Designing an antibody Fv against a DUF4177 domain-containing protein from Desulfobulbales

Target sequence: MKIIIGIFQNKEEVTKFHKYRMLDISSLTEVGPFFSKNQALSWMKELHSQIDNSEVAYIPENGDSKLKWYGFTFEE

Starting Fv, with heavy and light chains each numbered sequentially: VH: EVQLQQSGAELVRPGASVKLSCTASGFIDTSHSMHWVKQRPEQGLEWIGRISLRTGFTRYAPKFQDKATITADTSSNTAYLQLSSLTSEDTAVYYCTRDDYYDDELKIYWGQGTTLTVSS VL: DIQMTQTTSSLSASLGDRVTISCRASQDVLILLNWYQQKPDGTVKLLIYYADNLKSGVPSRFSGSGSGTDYSLTISNLEQEDIATYFCQQDLSNTETFGGGTKVEIK

Predicted complex (target, then binder):
Amino acid sequence: MKIIIGIFQNKEEVTKFHKYRMLDISSLTEVGPFFSKNQALSWMKELHSQIDNSEVAYIPENGDSKLKWYGFTFEE
Amino acid sequence: EVQLQQSGAELVRPGASVKLSCTASGFIDTSHSMHWVKQRPEQGLEWIGRISLRTGFTRYAPKFQDKATITADTSSNTAYLQLSSLTSEDTAVYYCTRDDYYDDELKIYWGQGTTLTVSS
Amino acid sequence: DIQMTQTTSSLSASLGDRVTISCRASQDVLILLNWYQQKPDGTVKLLIYYADNLKSGVPSRFSGSGSGTDYSLTISNLEQEDIATYFCQQDLSNTETFGGGTKVEIK
């Protein structure tokens, strides 16, 4: 079992991503909110470092300063 | 501002072990990681590994898995790098770094470096 | 491991020149790419984090760009104090890696 990790601001990003990667939506776990991209990235990096069979697979290239940040995981 | 102070230069014999230290001062919390980096002139910068100050979890580059041991003492804000079975290939400057995710800006601090010379 | 390549190991430029340093990753690093400056005395500092974010206190003549596997650092107006070696570093994987460095000299 491989853990797929990402960060996001909008639920639509997760919906689009899971279909693109053909992931099982029932394995989705969400965390947050985080008040900055850096806080979400810190969470993501710590989790990635603790799980050997894991992949950081999604980070938005841009962000909206008016929105909070969240993390997600999927089982693959 | 966080400042990183590293231990002094070391001259050691092949086959020995050495333990280098890096002490952080300034505003400190446990949500950060400490890293070690090796530099030789022809090899550039090589990441050795890191320790999470929150969890104590460590990660190493494969090349250093059997060479290096990273530990920390959070009560003294000090990270350590132990190098074993020293050879001339271990002669280098060793840097510690610390990344802080506290603010909106990523901050990465570097120590001044510690010169290790392995000589018979 | 993700290999970081800086194909130019050394370059010479004149004061006031626009200098661009390239860095290529062996796979997509999702913009988790940092740039460091190492001065001749060994002092290292962060210039750019996450591809294009200028660290506070760094002169605005420095900028970063790129995505995917291709990244660059630009110095818009080279100054004497910019004589240094510049390293890229990926921070995506659990094994962080650096480029080989690009030494900038004044000709």

All structures and binding effects described here were predicted by computer, and none is an experimental finding.

Trial 1. Light L32D, in CDR-L1, made predicted binding far weaker than that of the starting design, which remained the reference. Leu32 had packed against target Ile59, but with aspartate the model could not place the Fv with confidence. Burying a charge against a hydrocarbon side chain is costly, which may explain the loss.

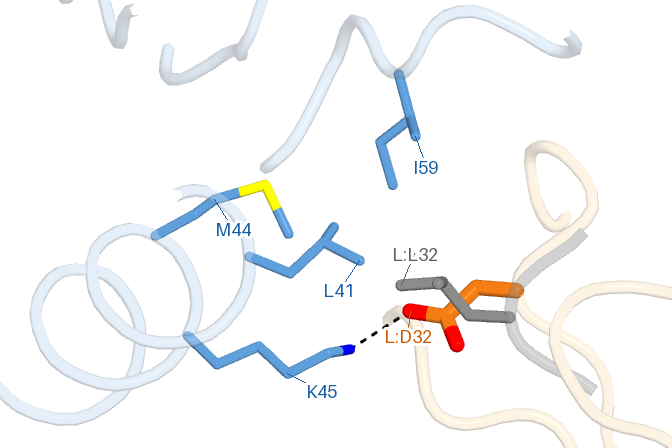
Light L32D near target Leu41, Met44, Lys45 and Ile59, with the old side chain gray, the new one orange and the target's residues blue. In every panel, a dashed line is a polar contact in that particular model; the description keeps to bonds found in a majority of the models.

Trial 2. With heavy D103N, in CDR-H3, predicted binding was weaker, and the change was dropped. It removed a negative charge while keeping nearly the same shape. Neither residue made steady contact with the target, so the contacts did not explain the result.

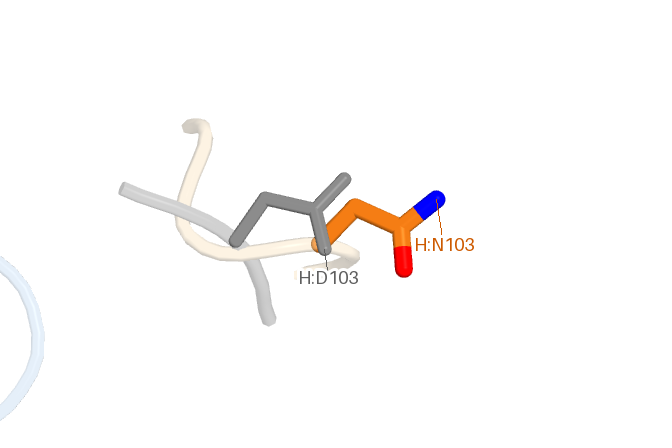
Heavy D103N, with no target residue close enough to be drawn.

Trial 3. Heavy R59M, in CDR-H2, weakened predicted binding and was not kept. Arg59 had formed a salt bridge with Asp52 in a target loop, whereas methionine only grazed that residue. Methionine is also long and flexible, so the missing positive charge was the likely cause.

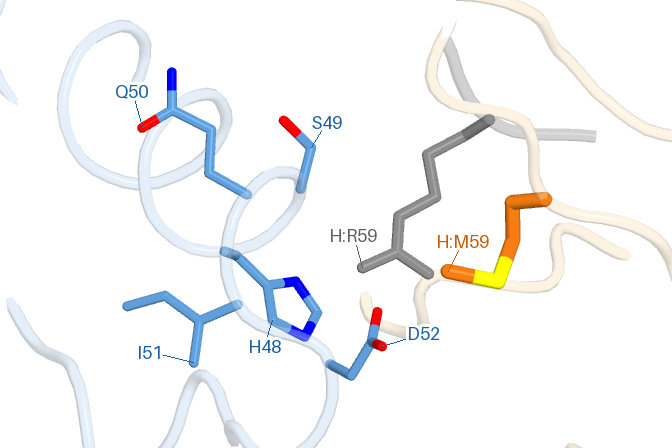
Heavy R59M beside the target stretch from His48 to Asp52.

Trial 4. Predicted binding was weaker with heavy S31D, in CDR-H1, so the reference stood. Neither serine nor aspartate touched the target steadily, but elsewhere heavy Asp104 lost its backbone hydrogen bond to target Asn38. The new negative charge, near target Glu46, may have nudged the Fv into a different position.

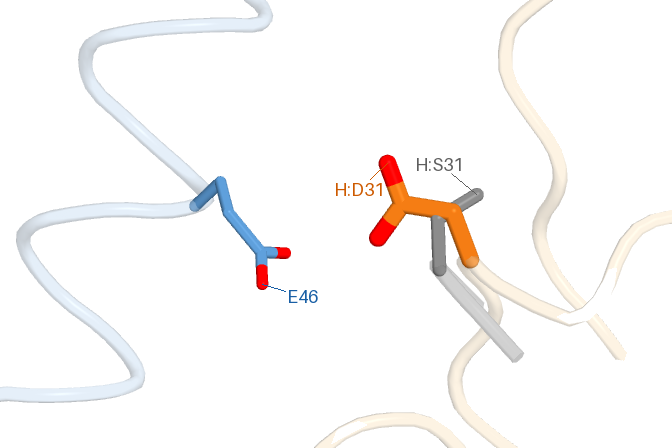
Heavy S31D near target Glu46, with the old binder superimposed on the new pose.

Trial 5. Heavy F57Q/Y101F gave stronger predicted binding and became the reference. In CDR-H2, Phe57 had made no steady contact, while glutamine brushed target Ser49, Gln50 and Asp52. In CDR-H3, Tyr101 had packed on Asn38 and Ser42 of the target helix, and phenylalanine also reached Gln39. A polar residue may have suited the first site and a ring without a hydroxyl the second, but the gain could not be assigned to either change alone.

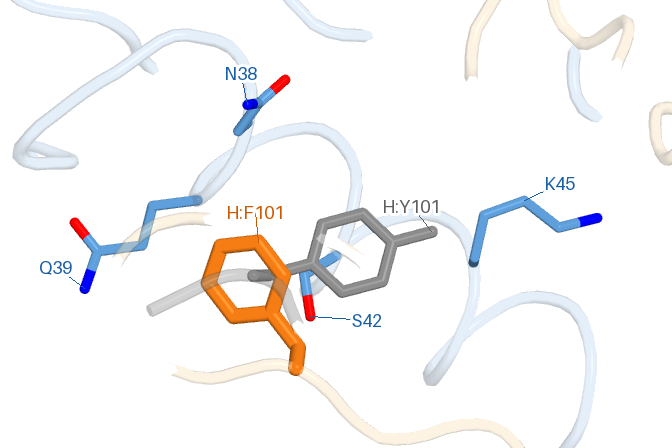
Heavy Y101F beside target Asn38, Gln39, Ser42 and Lys45.

Trial 6. Light L30Y, in CDR-L1, left predicted binding far weaker and was discarded. Leu30 had rested on target Val56, Ala57 and Ile59, a hydrophobic patch running from a strand into a loop. Tyrosine yielded no reliable model of the complex, perhaps because its long, rigid ring could not fit where the branched leucine had.

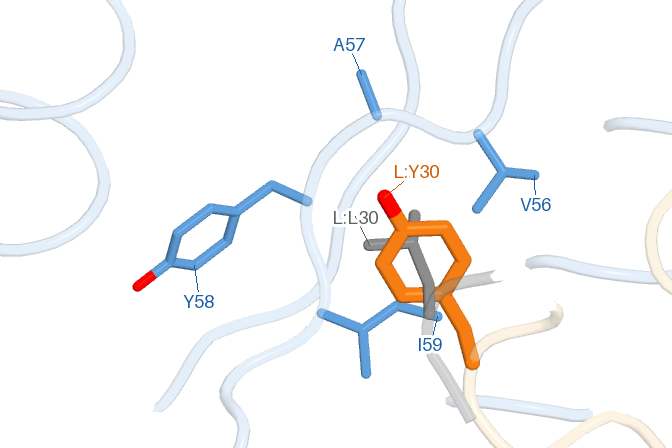
Light L30Y beside target Val56, Ala57, Tyr58 and Ile59.

Trial 7. Far weaker predicted binding followed light S93R, in CDR-L3, and serine was retained. Ser93 had lightly touched target Lys45 and His48, while arginine skimmed only His48. So small a difference in contacts hardly explained so large a loss, though bulk or positive charge near target Lys45 may have contributed.

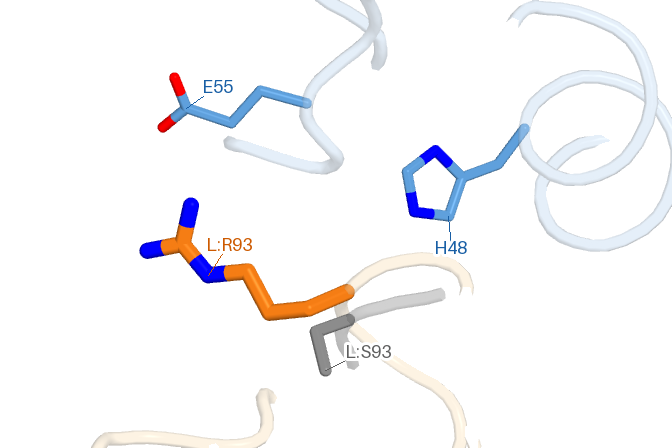
Light S93R near target His48 and Glu55.

Trial 8. For heavy R54Y/light D91F, predicted binding was weaker, and neither change was kept. In CDR-H2, heavy Arg54 had formed a salt bridge with target Glu46, but tyrosine found no steady partner. In CDR-L3, light Asp91 had held target Lys45 through a salt bridge and a backbone hydrogen bond, whereas phenylalanine merely packed against it. Light Leu32 gained contact with target Val56, but light Asn94 lost its hold on target His48. Neutral rings probably made poor substitutes for charge pairs, although the cost of each change was not separated.

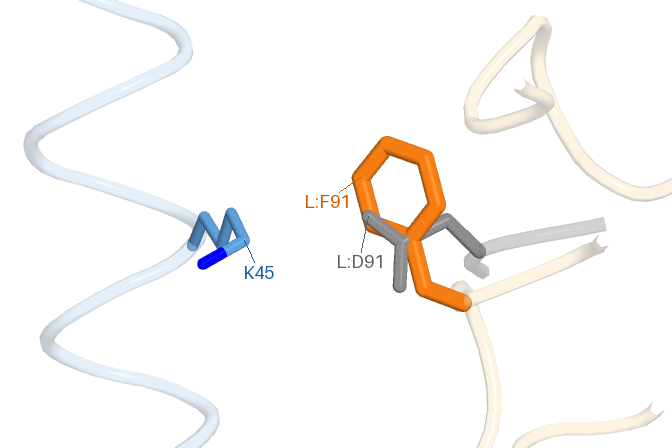
Light D91F beside target Lys45.

Trial 9. Heavy Q57R left predicted binding about the same, so the reference kept glutamine. Gln57 had only brushed target Ser49, Gln50 and Asp52, whereas arginine formed a salt bridge with Asp52 and a hydrogen bond to the Gln50 backbone. Meanwhile, heavy Arg59 lost a hydrogen bond to the backbone of target Ser49. The neighbouring arginines may have competed for the same patch, cancelling the gain.

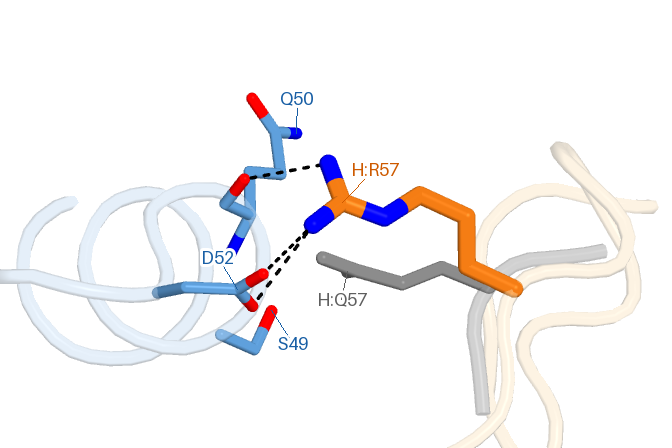
Heavy Q57R beside target Ser49, Gln50 and Asp52.

Trial 10. Heavy F101W strengthened predicted binding and became the new reference. Phe101 had packed on target Asn38, Gln39 and Ser42, and tryptophan exchanged Gln39 for Leu41. Its larger ring system probably gained by covering this hydrophobic part of the helix. The improvement came even though light Leu30 lost contact with target Ile59, and light Leu32 with target Met44.

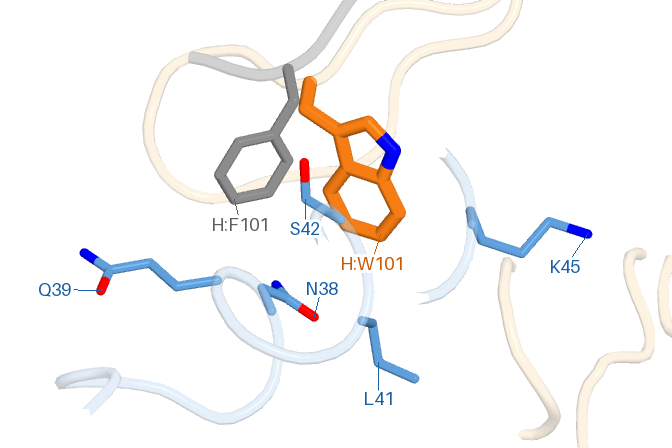
Heavy F101W beside target Asn38, Gln39, Leu41, Ser42 and Lys45.

Trial 11. With light L30G, predicted binding was far weaker, and leucine stayed. Leu30 had covered target Val56 and Ala57, but the glycine variant could not be positioned with confidence. Glycine offers no side chain for packing and can loosen a loop. Together with the tyrosine result, this suggested a need for a medium-sized hydrophobic residue.

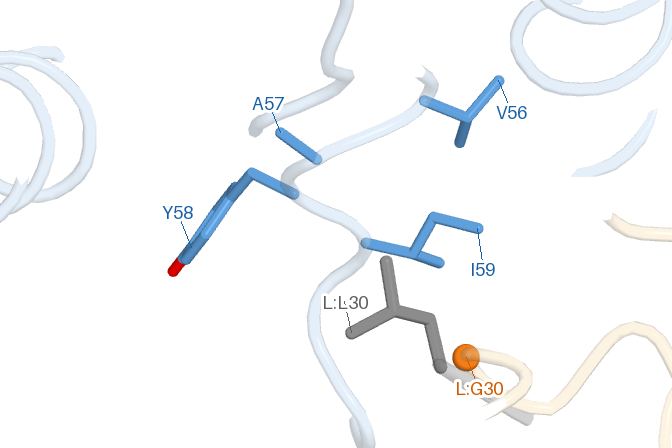
Light L30G beside target Val56, Ala57, Tyr58 and Ile59.

Trial 12. Light L32F also made predicted binding far weaker and was set aside. Leu32 had packed on target Ile59, while phenylalanine left the arrangement of the complex uncertain. Since both a charged residue and a larger hydrophobic one had fared badly here, the site seemed to depend on leucine's shape as well as its nonpolar character.

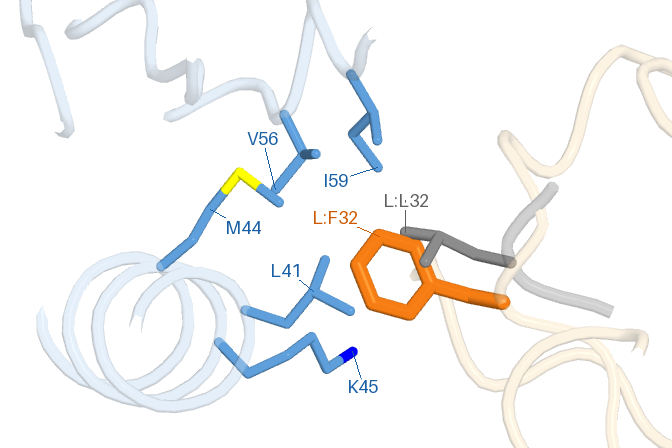
Light L32F among target Leu41, Met44, Lys45, Val56 and Ile59.

Trial 13. Predicted binding grew stronger with light N94K, in CDR-L3, which was carried into the reference. Asn94 had packed on and hydrogen-bonded to target His48. Lysine packed on target His48 and Asp52 and made hydrogen bonds to Ser54 and to the backbones of His48, Ile51 and Asp52. Light Leu32 also regained contact with target Met44. The end of a helix exposes backbone carbonyl oxygens, and lysine's long reach and positive tip probably suited this region.

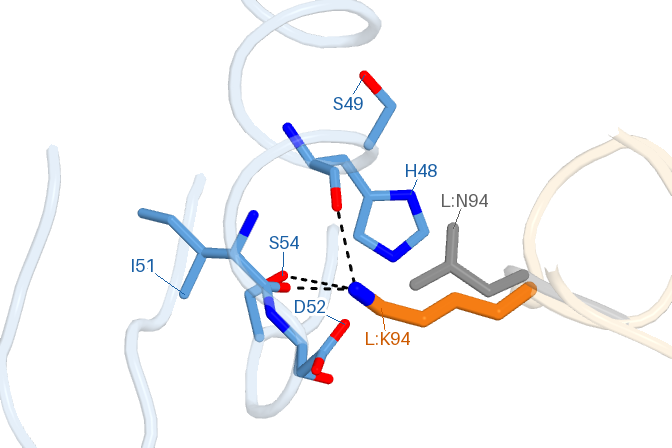
Light N94K among target His48, Ser49, Ile51, Asp52 and Ser54.

Trial 14. Light L92F, in CDR-L3, gave far weaker predicted binding and was not adopted. Leu92 had packed on target Val56, whereas phenylalanine made only glancing contact with it and with target Lys45 and His48. The flat ring apparently could not reproduce leucine's close fit.

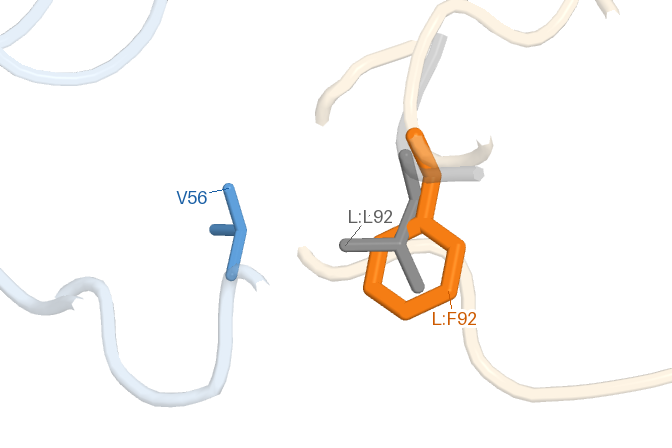
Light L92F beside target Val56.

Trial 15. After light Y49Q, a framework change, predicted binding was far weaker, so the reference held. Tyr49 had hydrogen-bonded to target Asn38, but glutamine made no steady contact. Light Asn53 picked up a hydrogen bond to that asparagine, and heavy Asp104 packed on target Gln39. However, heavy Trp101 lost its packing on target Asn38 and Leu41, and heavy Arg54 lost its salt bridge with target Glu46. These scattered effects suggested that the tyrosine helped position the whole interface.

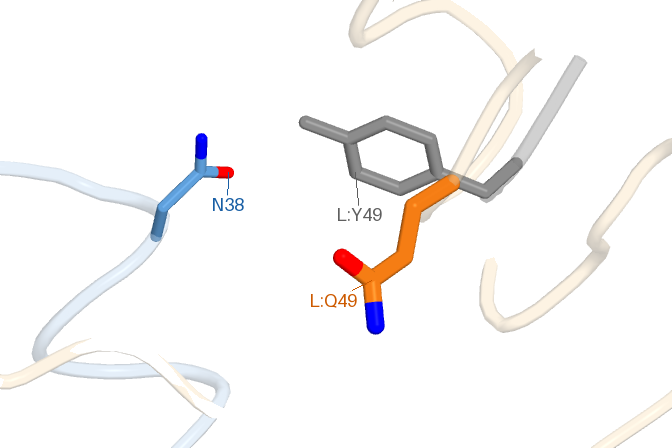
Light Y49Q beside target Asn38.

Trial 16. Heavy W101Y, a return to the starting residue, weakened predicted binding, and tryptophan was retained. Tyrosine still packed on target Asn38 and Ser42 and added a hydrogen bond to the Gln39 backbone, but it lost the contact with Leu41. Phenylalanine had also missed that leucine, supporting the inference that reaching it was tryptophan's advantage.

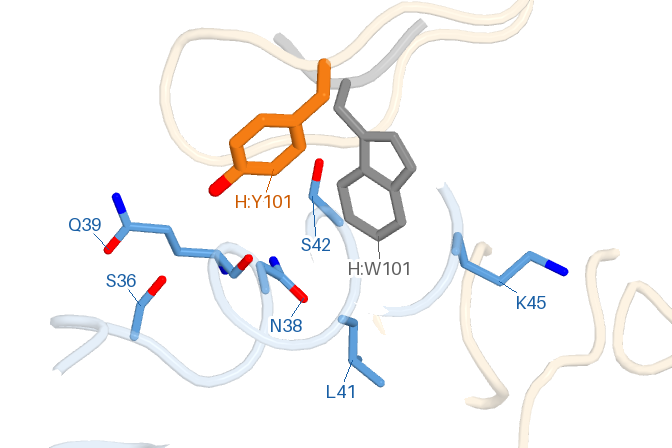
Heavy W101Y beside target Ser36, Asn38, Gln39, Leu41, Ser42 and Lys45.

The best design was the reference from trial 13, carrying heavy F57Q/Y101W and light N94K. Its interface was modelled with confidence, and its predicted binding was far stronger than at the start.

Final Fv: VH: EVQLQQSGAELVRPGASVKLSCTASGFIDTSHSMHWVKQRPEQGLEWIGRISLRTGQTRYAPKFQDKATITADTSSNTAYLQLSSLTSEDTAVYYCTRDDWYDDELKIYWGQGTTLTVSS VL: DIQMTQTTSSLSASLGDRVTISCRASQDVLILLNWYQQKPDGTVKLLIYYADNLKSGVPSRFSGSGSGTDYSLTISNLEQEDIATYFCQQDLSKTETFGGGTKVEIK

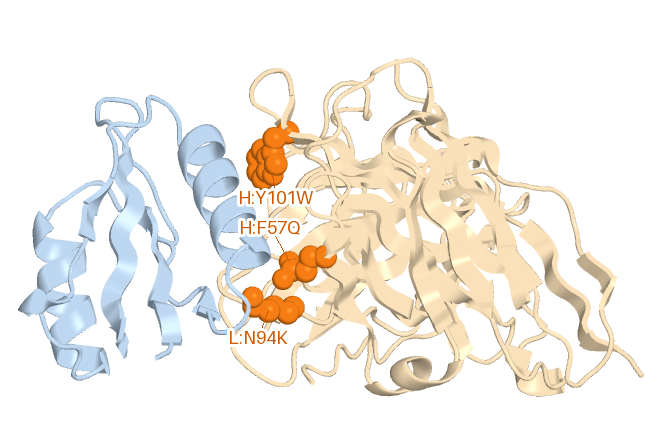
The whole final complex, with the target pale blue, the binder pale orange and the side chains that differ from the start as orange spheres.

Along the target helix, the predictions favored tryptophan at heavy 101, covering Asn38, Leu41 and Ser42, and tyrosine at light 49, hydrogen-bonded to Asn38. Heavy Asp104 and light Tyr50 also contacted this region but were never varied. On the hydrophobic surface formed by target Met44, Val56, Ala57 and Ile59, they favored leucine at light 30, 32 and 92.

At the polar sites, the predictions favored lysine at light 94 for the end of the helix and the following loop, and arginine at heavy 59 for target Asp52. They also supported keeping heavy Arg54 opposite target Glu46 and light Asp91 opposite target Lys45, though these were tested only together. At heavy 57, glutamine and arginine served about equally.

The predictions argued against aromatic rings at the light-chain leucine positions, glycine at light 30, aspartate at light 32 or heavy 31, arginine at light 93, and removing the charge from heavy 59 or 103.